Client: How can a minibinder grip a patch of bacterial arsenate reductase where oily side chains lie among acidic ones, largely on loops?

The target is: MKNILVLCTGNSCRSQIAEGYLRHFAGDKATIYSAGIETHGVNPKAIQVMAEDGIDISKHTSNNVDEYVGIPFDYVITVCDNAKENCPYFPTNAEKFHHNFPDPARAQGSPDEVMNEFRRVRDMIKEWSASFVAEHLKD

The starting binder is: QLSKRELKRLYDRVRDMIRKGEASRIDENYFRFFMRLYEKVKNGEADESYLNMLAKLIIEQYL

Folding the sequences together gives this model.
């Protein structure tokens, strides 16, 4: 059983989507947590696009990193975009992973265009999460 | 490695900076994180090594 923490700045979109998919693919192999340094709640559009793919994250909470510092994590994953933002720091001895994902909350355009960006980023995170579980959470 | 006395002085400094409005929103998030981690360590709920890691970040990048 691994303890895994997924971080982005606000814990509203990317890390929530990643938590949902990592939990889905990992099953009993891991306990999945997500957090941010500046929290504002789970984005309703993230809830919507995850529901479209059959994953209910409506009961997820947006959590600050300070809630989890006592947990001995095995893996810590950052999912922010290093080119466009400062990724959150977390003091840890865990094995660290990172993957750049665009922030769908920054999407501009019509409502449909914004939702399509959420779907695009969701699909990127889904694919990455499946690969991560297959590689790092072997039976 | 910061001593327990040095960690306490940092705690008081960042707390006072928050109270005086001398921290940006991003800086304040890390100051509050440090203060909460300090309290967890004091209560035996977290490893002091993590507190030292975060203290180093704050000193080098935010003070």
């Amino acid at each position: 059983m691994k303890n895994i923490l997924v971080l982005c700045t606000g814990n509203s979109c990317r890390s929530q989507i990643a938590e949902g998919y990592l939990r889905h693919f990992a099953g009993d192999k891991a306990t999945i947590y997500s957090a941010g340094i500046e929290t504002h709640g789970v984005n309703p559009k993230a809830i919507q696009v995850m529901a479209e793919d059959g994953i209910d994250i409506s009961k997820h909470t947006s959590n600050n990193v300070d809630e989890y510092v006592g947990i001995p994590f095995d893996y810590v994953i950052t999912v922010c975009d290093n080119a466009k933002e400062n990724c959150p720091y977390f003091p840890t001895n865990a094995e660290k992973f990172h993957h750049n994902f665009p922030d769908p909350a920054r999407a501009q355009g019509s409502p449909d265009e914004v939702m399509n960006e959420f779907r695009r980023v969701r699909d990127m995170i889904k694919e990455w999460s499946a690969s991560f579980v297959a590689e790092h959470l072997k039976d | 490695q910061l001593s327990k006395r040095e960690l306490k002085r940092l705690y008081d400094r960042v707390r006072d900076m928050i109270r005086k409005g001398e921290a940006s929103r991003i800086d304040e998030n890390y100051f509050r994180f440090f203060m909460r981690l300090y309290e967890k360590v004091k209560n035996g709920e977290a490893d002091e090594s993590y507190l030292n890691m975060l203290a180093k970040l704050i000193i080098e990048q935010y003070l």

Consultant: It has to cover nonpolar surface without stranding polar groups away from water. All structures and binding changes here are computed, not measured. Each variant is built on and compared with the reference, the best design so far, initially the starting binder.

Client: Is the binder pair Tyr50Phe and Leu54Lys neutral for binding?

Consultant: No, it's predicted to be very detrimental. Tyr50 lies against target Pro91 and Thr92, and Leu54 against target Tyr89. The variant has no reliable placement. A charge at a nonpolar contact could be responsible, as could the missing hydroxyl.

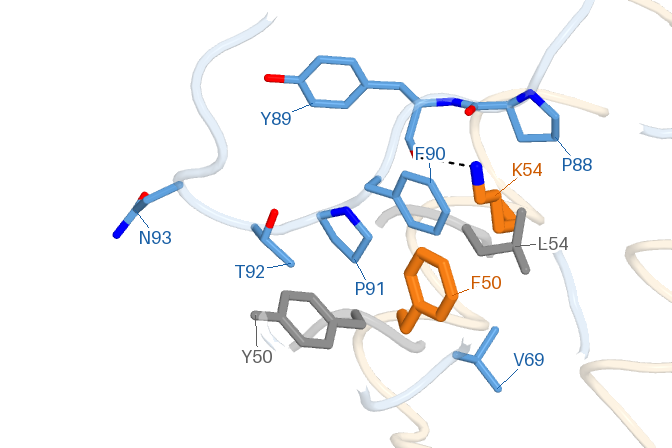
Tyr50Phe and Leu54Lys near target Tyr89, Pro91 and Thr92, with old side chains gray, new ones orange and target residues blue. Dashes in these pictures mark polar contacts in a single prediction; the discussion ignores those that don't recur across predictions.

Client: Would you expect Arg36Tyr with Glu45Gln to help engagement?

Consultant: No, they should hinder it severely. Arg36 forms a salt bridge with target Asp66, which tyrosine cannot reproduce, while binder loop residue Glu45 has no steady contact. That points toward the lost bridge, though the variant's pose is uncertain.

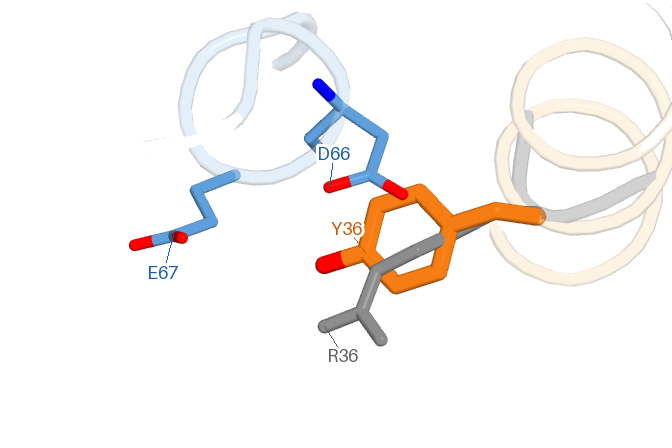
Arg36Tyr near target Asp66 and Glu67.

Client: Does Leu37Arg with Tyr50Phe bind more tightly than the reference?

Consultant: No, predicted binding is far weaker, with no dependable pose. Leu37, on binder helix 2, touches target Val69, an unpromising partner for a charge. Position 50 also changes, so the blame can't be assigned.

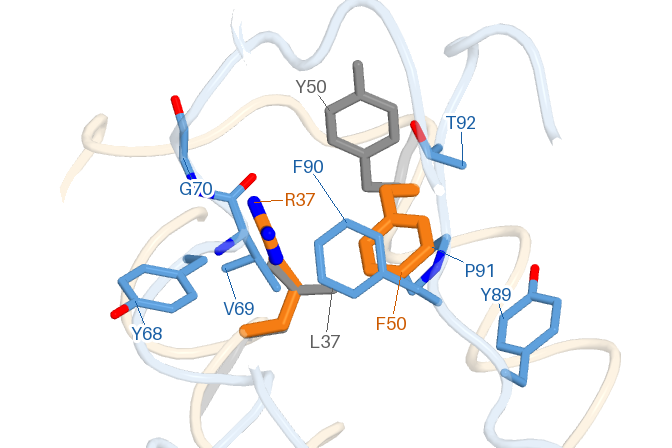
Leu37Arg and Tyr50Phe near target Val69, Pro91 and Thr92.

Client: Is Tyr30Leu with Arg36Gly a neutral change?

Consultant: No, it's computed to be very harmful. Tyr30 contacts target Ile37 and Tyr89 and hydrogen-bonds to the latter's backbone. Leucine can't make that bond, while glycine forfeits the salt bridge and may loosen the helix. No convincing complex emerges.

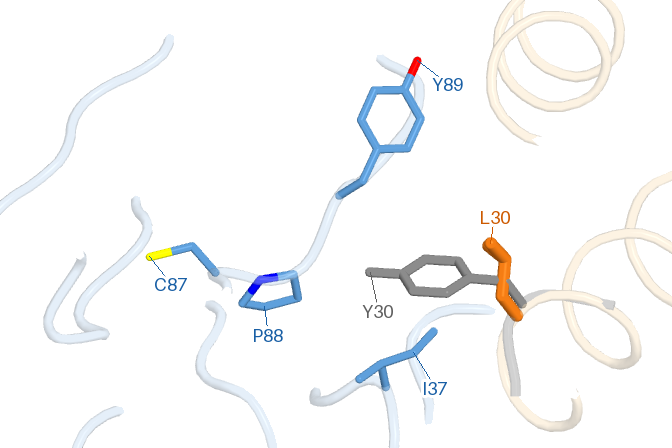
Tyr30Leu near target Ile37 and Tyr89.

Client: Should Lys40Leu help the binder engage?

Consultant: No, predicted engagement seems unaffected, so the reference stays. Both side chains rest on target Val69, suggesting that lysine's carbon chain serves this contact and its charge is dispensable.

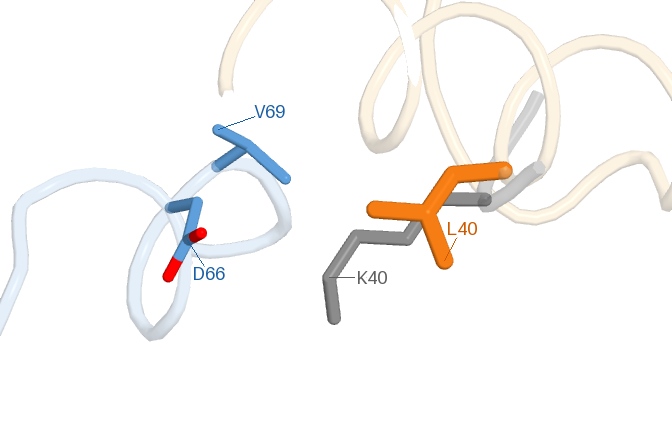
Lys40Leu near target Asp66 and Val69.

Client: Do Arg25Ser and Tyr30Leu tighten binding?

Consultant: No, modelled binding is much weaker, and the pose is unresolved. Serine can't replace Arg25's salt bridge to target Glu38, and leucine again lacks Tyr30's hydroxyl. Either loss might matter.

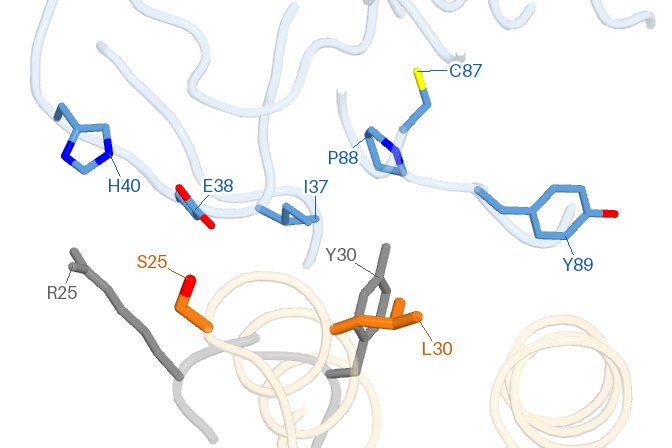
Arg25Ser and Tyr30Leu near target Ile37, Glu38 and Tyr89.

Client: Are Glu45Ser and Leu54Ile neutral together?

Consultant: No, they're predicted to do serious harm, leaving no trustworthy pose. Glu45 has no lasting target contact, whereas Leu54 meets target Tyr89. Isoleucine branches closer to the backbone and may fit that ring poorly, but its effect isn't isolated.

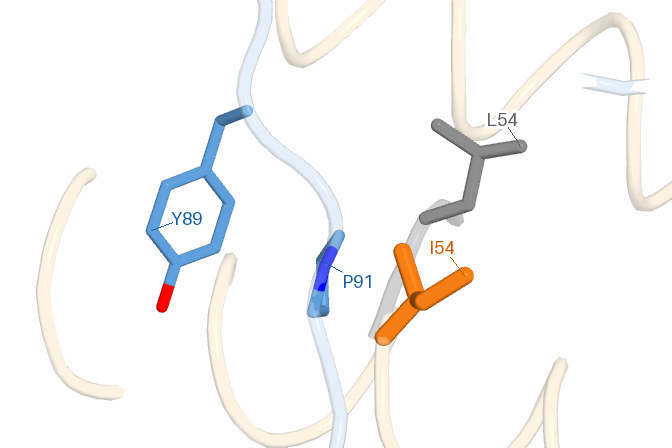
Leu54Ile near target Tyr89 and Pro91.

Client: Would Leu54Val alone help?

Consultant: No, it should greatly hinder engagement, and the binder can't be placed reliably. Valine may fall short of target Tyr89 and, like isoleucine, suits helices less well than leucine. Being nonpolar apparently isn't enough here.

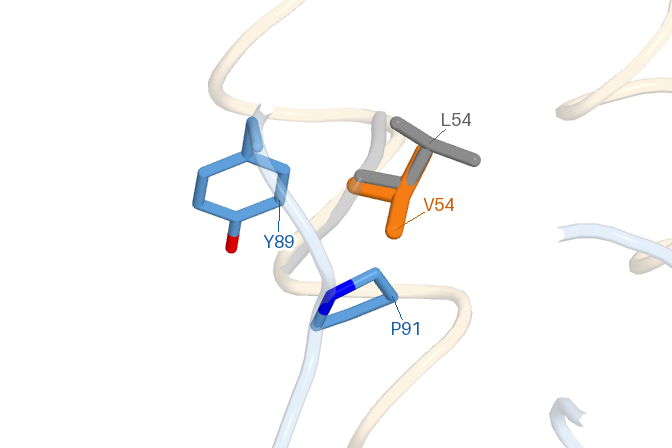
Leu54Val near target Tyr89 and Pro91.

Client: Does the variant with Arg36Lys and Leu57Tyr bind more tightly?

Consultant: Yes, far more tightly by prediction, and it becomes the reference. Lys36 keeps the salt bridge to target Asp66. Tyr57, on binder helix 3, meets target Tyr89 as leucine did, perhaps offering a broader aromatic face. The partners are unchanged, so neither mutation can claim the gain alone.

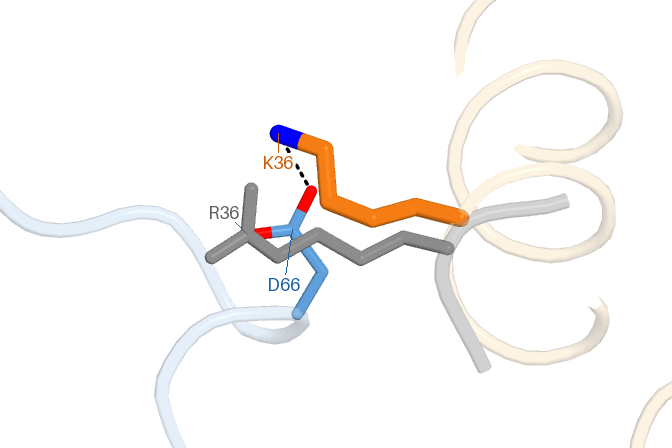
Arg36Lys beside target Asp66.

Client: Is Asn29Thr neutral?

Consultant: No, the predicted loss is large. Asn29, on binder helix 2, touches target Ile37. Threonine keeps that contact and adds hydrogen bonds to that residue's backbone and to target Asn64. However, among other shifts, binder Phe33 and Tyr50 both leave target Pro91. The new bonds may come at the expense of more valuable packing.

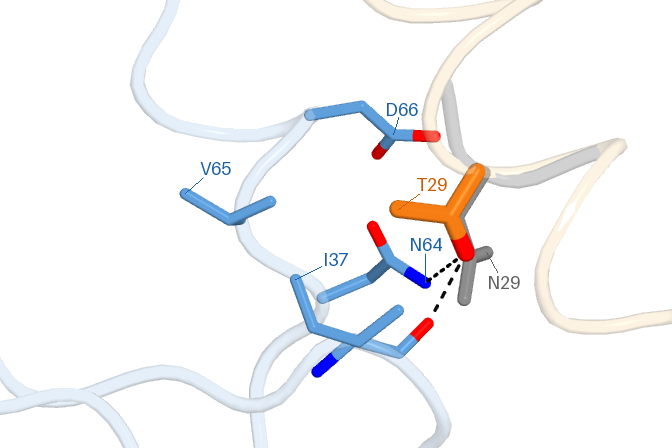
Asn29Thr near target Ile37 and Asn64.

Client: Would you expect Asn29Asp to help?

Consultant: No, it should hinder engagement badly. Aspartate still touches target Ile37, but brings a negative charge close to target Glu38, so repulsion is the likely cause.

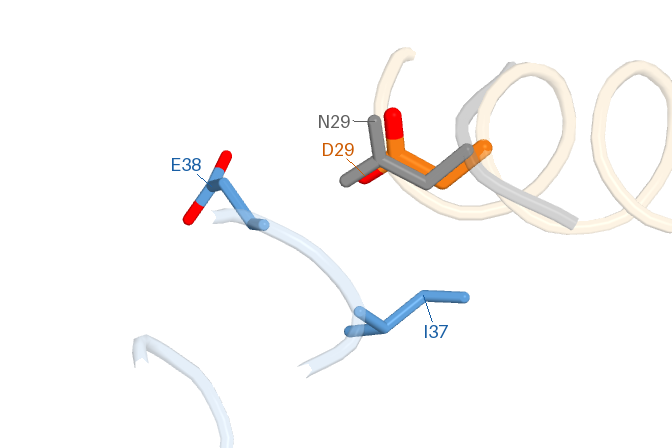
Asn29Asp near target Ile37 and Glu38.

Client: Is binding tighter with Asn29Glu and Phe33Leu?

Consultant: No, it's computed to be far weaker. Binder position 29 still meets target Ile37. Leu33 retains target Val65, Asp66 and Val69 but loses Phe90 and Pro91. Reduced coverage or the added negative charge may outweigh the contacts gained elsewhere.

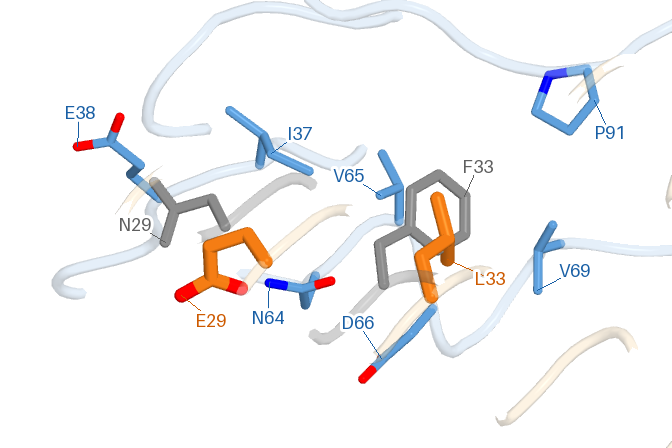
Asn29Glu and Phe33Leu near target Ile37, Glu38, Val65 and Pro91.

Client: Is Tyr30Phe with Tyr57Val neutral?

Consultant: No, it's predicted to be highly detrimental, with no settled pose. Both binder tyrosines contact target Tyr89. Phenylalanine lacks the hydroxyl for the backbone hydrogen bond and valine offers less surface, so both could contribute.

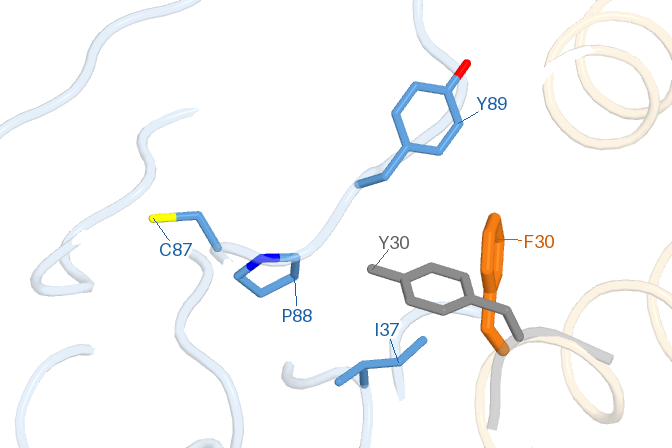
Tyr30Phe near target Ile37 and Tyr89.

Client: Should Lys36Arg with Leu37Phe aid engagement?

Consultant: No, it should impair it sharply, and the placement is uncertain. Arginine bridges to target Asp66 in the starting binder, so crowding by phenylalanine at target Val69 is plausible. Still, lysine may simply be better at binder position 36.

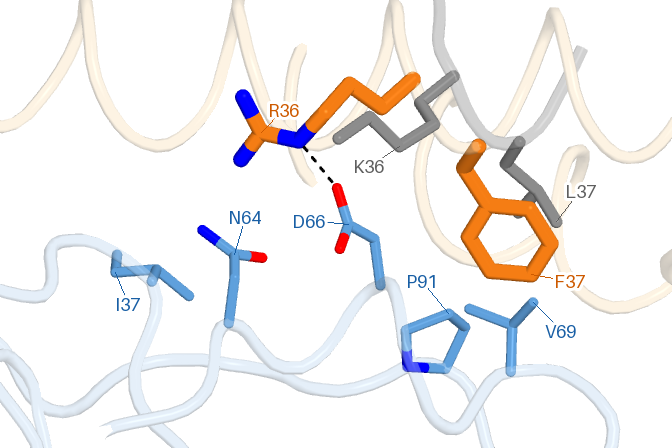
Lys36Arg and Leu37Phe near target Asp66 and Val69.

Client: Do Asn29Ile and Tyr30Met give tighter binding?

Consultant: No, expected binding is much weaker, without a credible pose. Both original residues touch target Ile37. Methionine gives up Tyr30's ring and hydrogen bond, and isoleucine may fit awkwardly next door.

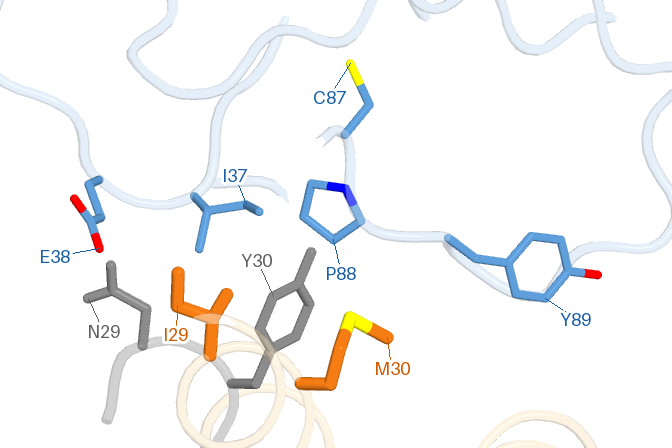
Asn29Ile and Tyr30Met near target Ile37, Glu38 and Tyr89.

Client: Is Asp47Pro neutral?

Consultant: No, it's predicted to be beneficial, and it joins the reference. Asp47, in a binder loop, has no steady target contact, and proline only grazes target Val69. Meanwhile, binder Met53 gains contact with target Thr92. Proline may stiffen the loop and help position helix 3.

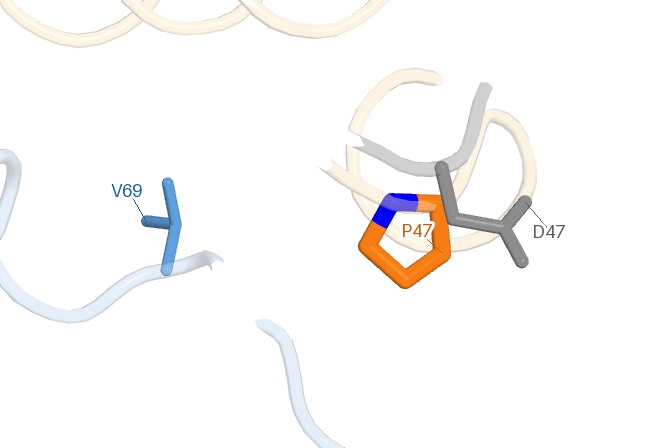
Asp47Pro near target Val69.

Client: Would you expect Asp27Ala with Phe33Met to help?

Consultant: Yes, they should help, and both are kept. Binder position 27 has no steady target contact either way. Met33 holds target Val65, Asp66, Val69 and Pro91, releasing Ile37 and Phe90. Binder Ile26 now meets target Glu38, and binder Asn29 hydrogen-bonds to target Ile37's backbone. Binder Lys40 trades packing against target Val69 for a bond to its backbone. Flexible methionine may allow this adjustment while reaching Pro91, which leucine misses, but alanine could also stabilize the helix.

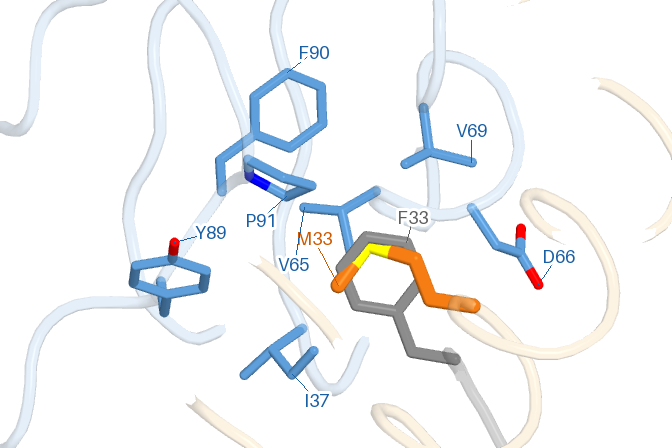
Phe33Met near target Val65, Asp66, Val69 and Pro91.

Client: Which design is best overall?

Consultant: The one carrying Asp27Ala, Phe33Met, Arg36Lys, Asp47Pro and Leu57Tyr. Its interface is confidently modelled, and it's predicted to bind far better than the start.

Its sequence is: QLSKRELKRLYDRVRDMIRKGEASRIAENYFRMFMKLYEKVKNGEAPESYLNMLAKYIIEQYL

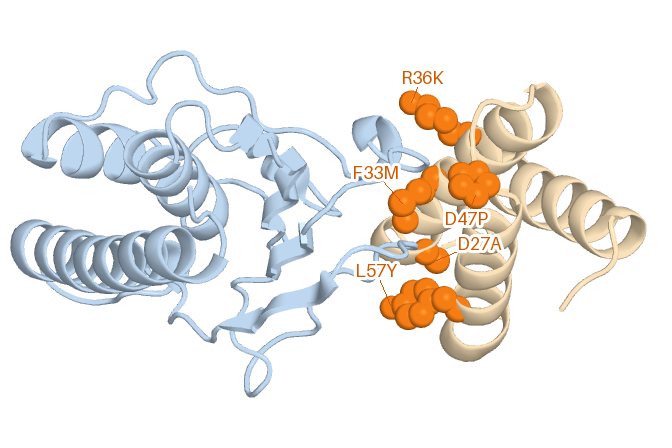
The final complex, with the target pale blue, the binder pale orange and side chains that differ from the start as orange spheres.

Client: So what does this target want from a binder?

Consultant: The predictions favor well-fitted nonpolar and aromatic side chains around target Val69, Tyr89 and Pro91. On the binder, that means Met33 and Leu37 from helix 2, with Tyr50, Met53, Leu54 and Tyr57 from helix 3 and proline at loop position 47.

They also favor positive charges at binder positions 25 and 36, facing target Glu38 and Asp66, and hydrogen bonds from binder Asn29 and Tyr30 to the target's loop backbone. Binder position 40 accepts lysine or leucine, at least in the starting design.

The clearest things to avoid in the binder are valine at 54 and aspartate or threonine at 29, each predicted to hurt on its own. Replacing Tyr30, removing either salt bridge, or putting charge at 37 or 54 also looks unfavorable, though that evidence comes only from paired mutations.